User: The target is a Sel1 repeat family protein from Acinetobacter, possibly just one domain. How does the starting antibody Fv sit on it?

Target: MWITKSAHNDNRVASYDLGVIYHEGKIIQKDLDRAIYWYKYSANLGYSPAQLHLVNLYQLGYGTTTPENKALAQDMYQEKIDSKSVQAFMFMAESYHYGRNDFPLDLQLARQWYQNAANLGLREAKERLKNLK

Starting design: VH: EVQLLESGGGLVQPGGSLRLSCAASGFTIRVDDMSWVRQAPGKGLELVSDIGVKFISYATYYSDSVKDRFTISRDDSKNTLYLQMNSLRAEDTAVYYCTVDPLFILGYWGQGTLVTVSS VL: DIQLTQSPSSLSASVGDRVTITCRASQSLNKNGINRLHWYQQKPGKAPKLLIYRASRLQSGVPSRFSGSGSGTDFTLTISSLQPEDFATYYCQHYYSSPFTFGGGTKVEIK

Model: Every structure and outcome here is a computed prediction, untested by experiment. H: and L: mark the antibody's heavy and light chains, each numbered sequentially; target residues have no prefix.

CDR-H1 forms salt bridges with D33 and K40 and rests against the G63–T66 loop. CDR-H2 covers R34, Y37 and W38, while CDR-H3 reaches N44 and the helical stretch from E68 to M76. The light chain meets N44 and L45, and pairs with acidic D75 and E79.

User: What does H:R30->F + H:D32->I + H:V100->A + H:L103->Y do?

Model: Predicted affinity falls. The antibody settles differently: H:F30 lands on N44, and H:Y103 lies against R34 and Y37 instead of L72, A73 and M76. H:A100 loses its predecessor's faint contacts. Removing CDR-H1's salt bridges to D33 and K40 may contribute to the shift.

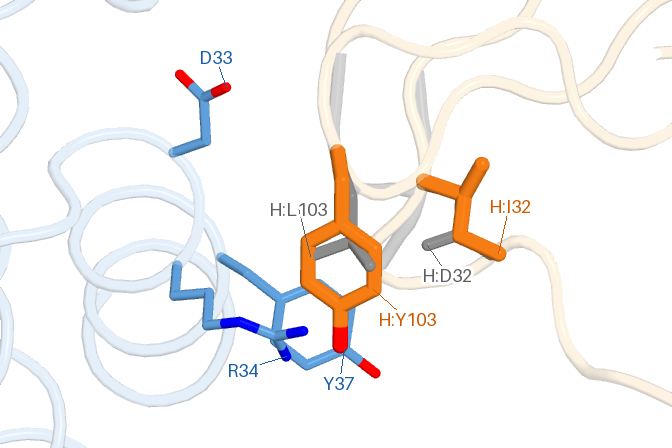
H:L103->Y and H:D32->I near D33, R34 and Y37, with the old binder overlaid on the new pose, old side chains gray, new ones orange and target residues blue. Here and below, any dashes link polar atoms that lie close in one sampled model; a bond that most other predictions lack is treated as absent in the text.

User: And H:Y108->R, in CDR-H3?

Model: Predicted affinity rises sharply, making this mutant the incumbent, the best so far and the base for further mutations. The tyrosine lies against T66 and E68; arginine forms a salt bridge with E68. Giving that carboxylate a positive partner probably explains the gain.

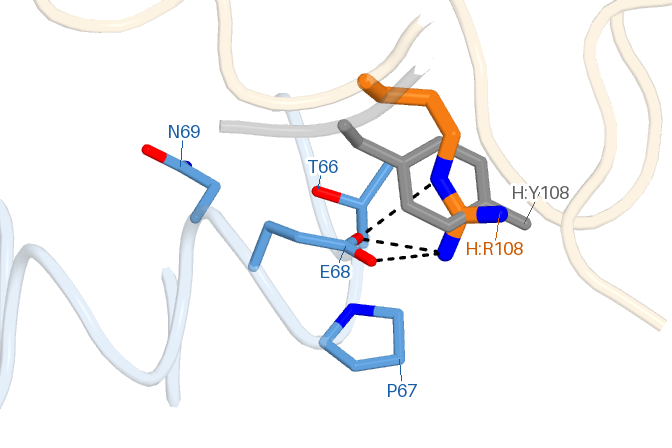
H:Y108->R beside T66, P67, E68 and N69.

User: What about H:P102->W + H:F104->T + H:G107->Y?

Model: Predicted affinity falls steeply, and no reliable binding arrangement emerges. In the incumbent, H:P102 touches T64 and N69, H:G107 grazes E68, and H:F104 covers K40, Y41 and N44. Large rings may crowd the small residues' sites, while threonine offers less surface than phenylalanine.

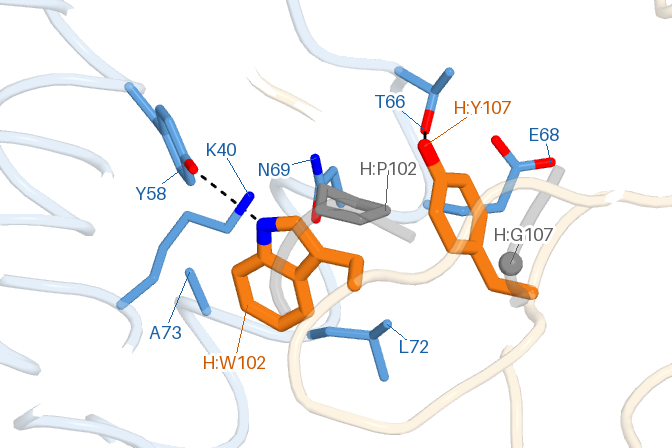
H:P102->W and H:G107->Y near K40, E68 and N69.

User: How does H:R30->I + H:V53->T + L:R57->Y fare?

Model: There is a large fall in predicted affinity, with the antibody's placement uncertain. The mutant removes the arginines paired with D33 and D75, and makes H:V53, against Y37, more polar. Lost charge pairing is a plausible cause, though no mutation is isolated.

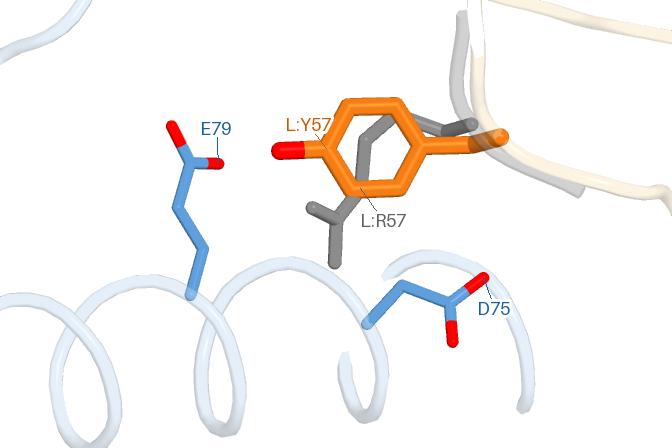
L:R57->Y beside D75 and E79.

User: What happens with H:I56->R?

Model: Predicted affinity falls. This CDR-H2 isoleucine nestles against W2, T4 and Y37, whereas arginine offers only a hydrogen bond to Y37. H:V31 also loses G63. In this background, the new bond apparently fails to repay the lost packing.

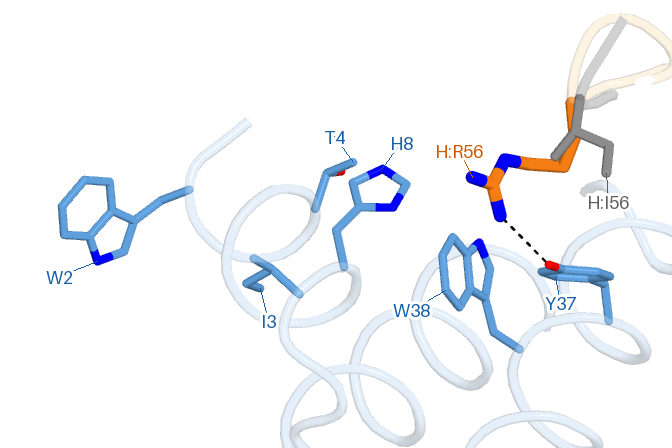
H:I56->R near W2, T4 and Y37.

User: Take H:R30->S + H:D33->E + H:P102->A + H:R108->Y.

Model: Predicted affinity falls a long way. Salt bridges disappear between H:R30 and D33, H:D33 and K5, and H:R108 and E68. H:A102 keeps N69 but loses T64. The return to H:Y108 undoes a known gain, so it probably accounts for part of the damage.

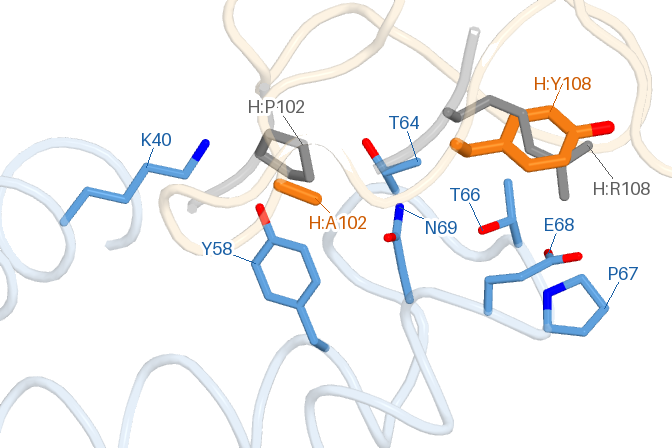
H:P102->A and H:R108->Y near T64, T66, E68 and N69.

User: What does H:F27->H give?

Model: It gives a steep fall in predicted affinity and no trustworthy pose. H:F27, in CDR-H1, rests on T64 and T66. Histidine is smaller and more polar, so it may pack less well against these threonines or support its own loop less well.

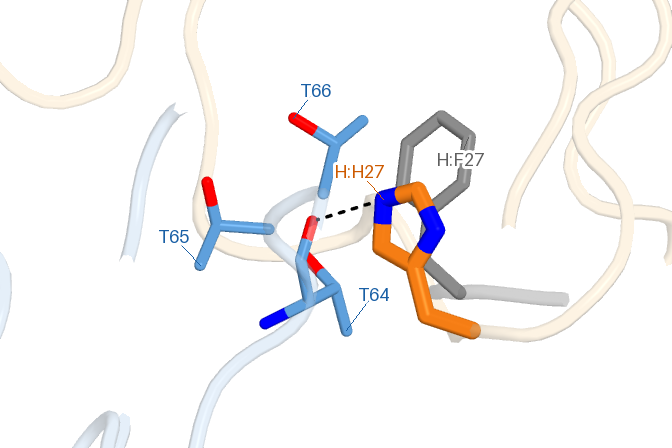
H:F27->H beside T64, T65 and T66.

User: And H:V53->I + H:I56->V + H:L103->Y + H:F104->P?

Model: Predicted affinity falls heavily, leaving the complex unresolved. The CDR-H2 mutations resize side chains touching Y37. In CDR-H3, tyrosine replaces the leucine against L72 and M76, while proline removes the ring over K40, Y41 and N44 and may distort the loop. Their effects cannot be separated.

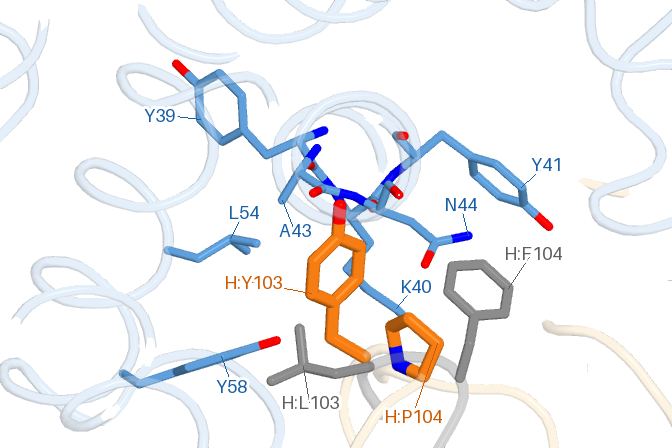
H:L103->Y and H:F104->P overlaid on the incumbent's pose, near K40, Y41 and N44.

User: What about H:V31->P?

Model: Predicted affinity falls sharply, and the antibody cannot be placed with confidence. H:V31 fits against D33, I36 and G63, and its backbone hydrogen-bonds to K40. Proline restricts the backbone and changes the side chain's shape, which may spoil that fit.

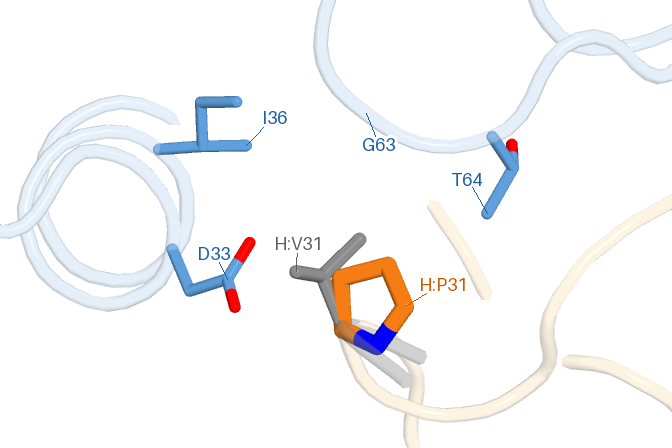
H:V31->P near D33, I36 and G63.

User: How about H:F55->T?

Model: Predicted affinity is essentially unchanged, so the incumbent stays. Threonine keeps R34 and Y37 but no longer reaches W38, and L:R54 loses M76. The large ring seems dispensable here.

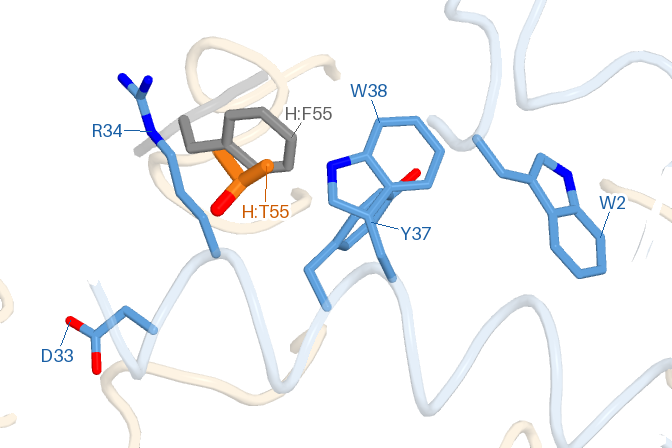
H:F55->T beside R34, Y37 and W38.

User: What comes of H:V31->I + H:P102->G + H:F104->W + L:N32->E?

Model: Predicted affinity rises, and this mutant becomes the incumbent. H:I31 and H:W104 keep their predecessors' partners with larger side chains, possibly filling the space better. H:G102 only skims N69 and L72, and L:E32 rests on L45 instead of hydrogen-bonding to its backbone. Nearby, H:D32 gains a hydrogen bond to T65, while H:V100 and H:R108 pick up T66 as H:V2 leaves it. The credit belongs to the combination.

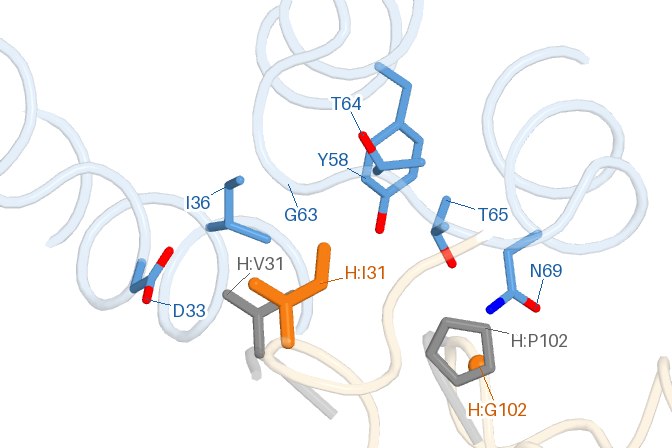
H:V31->I and H:P102->G near D33, I36, G63 and N69.

User: And H:T28->Q + H:L103->S + L:R36->Y?

Model: A large fall in predicted affinity follows. H:Q28 loses the threonine's hydrogen bond to the T64 backbone. H:S103 merely brushes K40 and N44, abandoning L72, A73 and M76, which probably leaves that nonpolar patch poorly covered. L:Y36 holds N44's backbone but loses its side chain. A new salt bridge from L:R57 to E79 does not compensate.

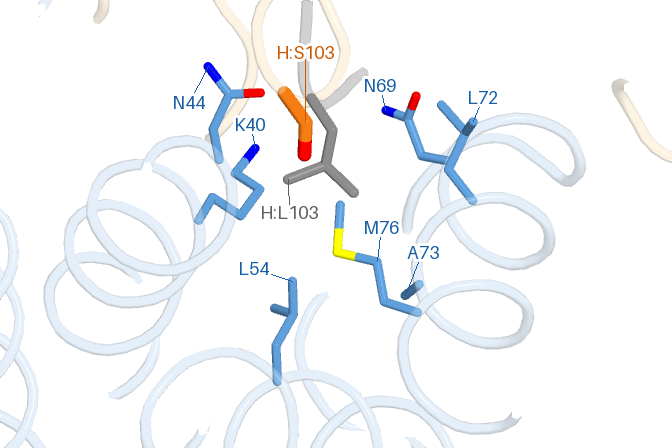
H:L103->S near K40, L72, A73 and M76.

User: What does H:I31->P do in this background?

Model: Predicted affinity falls. Proline keeps G63 and the backbone hydrogen bond to K40, but loses D33 and I36. Since that bond survives, poorer side-chain packing is the likelier explanation, consistent with proline's loss against valine.

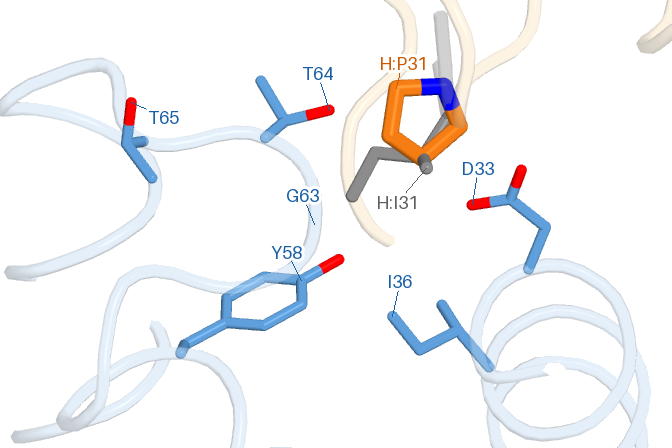
H:I31->P near D33, I36 and G63.

User: Consider H:F27->H + L:E32->I + L:R54->L.

Model: Predicted affinity falls far below the incumbent's. H:H27 still touches T65 and T66, but neighboring H:T28 loses its hydrogen bond to T64. L:I32 adds D10 to its L45 contact, L:L54 hardly reaches M76, and L:R57 lets go of D75 and E79. The histidine is a suspect, having hurt alone, but the light-chain losses may matter too.

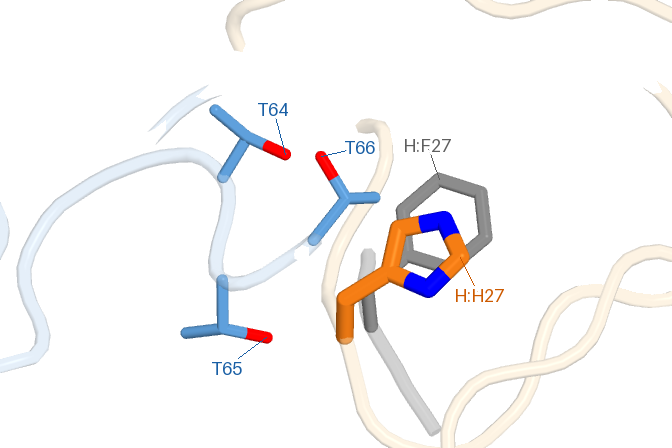
H:F27->H against T64, T65 and T66.

User: What about L:R57->K, in CDR-L2?

Model: Predicted affinity holds about level, and the incumbent remains. Lysine loses the D75 salt bridge and only grazes E79, while L:Y53 loses its packing against D75. That bridge appears inessential, at least while a positive charge stays nearby.

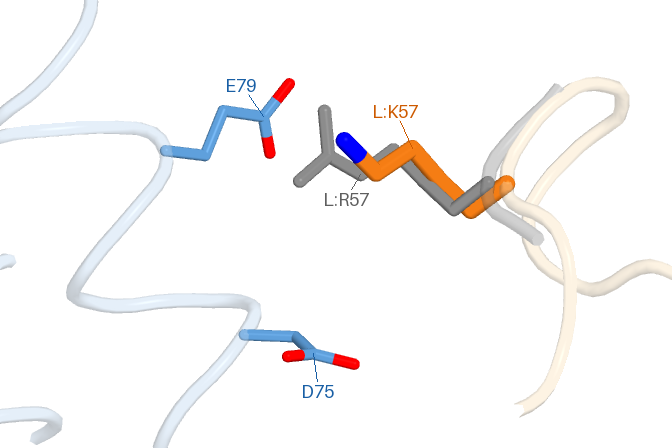
L:R57->K beside D75 and E79.

User: And H:I56->R + L:K31->L + L:Y53->H?

Model: Predicted affinity rises, giving a new incumbent. H:R56 lies against Y37 and hydrogen-bonds to it. L:L31 trades a faint contact with D10 for faint ones with W2 and I3. Framework L:H53 stays against L72 and D75 without the tyrosine's hydrogen bond. Elsewhere, H:F27 gains T64 and H:W104 gains W2.

H:I56->R hurt alone earlier, but here the isoleucine touches only Y37, so there may be less to lose. Which mutation drives the gain is unclear.

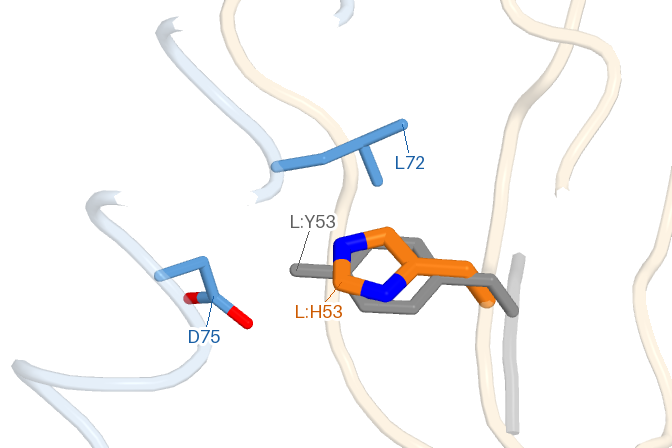
L:Y53->H beside L72 and D75.

User: How does H:F55->K + H:L103->A + L:I34->L + L:H53->R fare?

Model: Predicted affinity falls steeply, with no dependable pose. Alanine cannot span K40, L72, A73 and M76 as leucine does, and H:K55 may bring a positive charge near R34. The light-chain mutations alter residues touching L45, L72 and D75. Any of these could contribute.

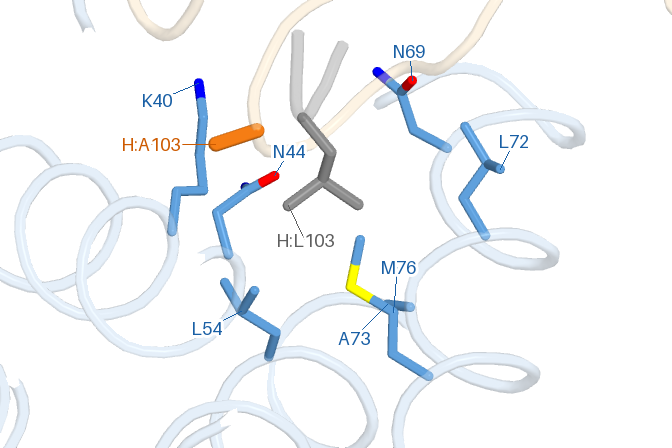
H:L103->A overlaid on the incumbent's pose, near K40, L72, A73 and M76.

User: Which design is best overall?

Model: It carries H:V31->I + H:I56->R + H:P102->G + H:F104->W + H:Y108->R + L:K31->L + L:N32->E + L:Y53->H. Its interface is confidently modelled, and its predicted affinity is far above the start's.

Final design: VH: EVQLLESGGGLVQPGGSLRLSCAASGFTIRIDDMSWVRQAPGKGLELVSDIGVKFRSYATYYSDSVKDRFTISRDDSKNTLYLQMNSLRAEDTAVYYCTVDGLWILGRWGQGTLVTVSS VL: DIQLTQSPSSLSASVGDRVTITCRASQSLNLEGINRLHWYQQKPGKAPKLLIHRASRLQSGVPSRFSGSGSGTDFTLTISSLQPEDFATYYCQHYYSSPFTFGGGTKVEIK

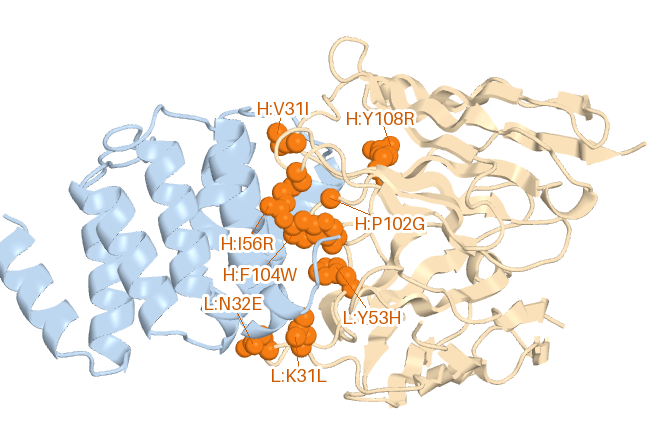
The whole final complex, with the target pale blue, the binder pale orange and side chains that differ from the start as orange spheres.

User: So what does this target want from a binder?

Model: The predictions favor arginine at H:108, pairing with E68, the clearest single gain. They also favor phenylalanine at H:27 against the T64–T66 loop, and valine or isoleucine at H:31 against D33, I36 and G63.

Evidence from combined mutations is less direct. It supports a large aromatic at H:104 over K40, Y41 and N44, leucine at H:103 against L72, A73 and M76, and a small residue at H:102. It also favors keeping the salt bridges from H:R30 to D33 and H:D32 to K40, and the hydrogen bonds from H:T28 to T64 and L:R36 to N44.

H:55 tolerates threonine, L:57 tolerates lysine, and arginine at H:56 depends on context. The predictions argue against histidine at H:27, proline at H:31, and combinations that strip away salt bridges or replace the large hydrophobic side chains of CDR-H3 with small ones.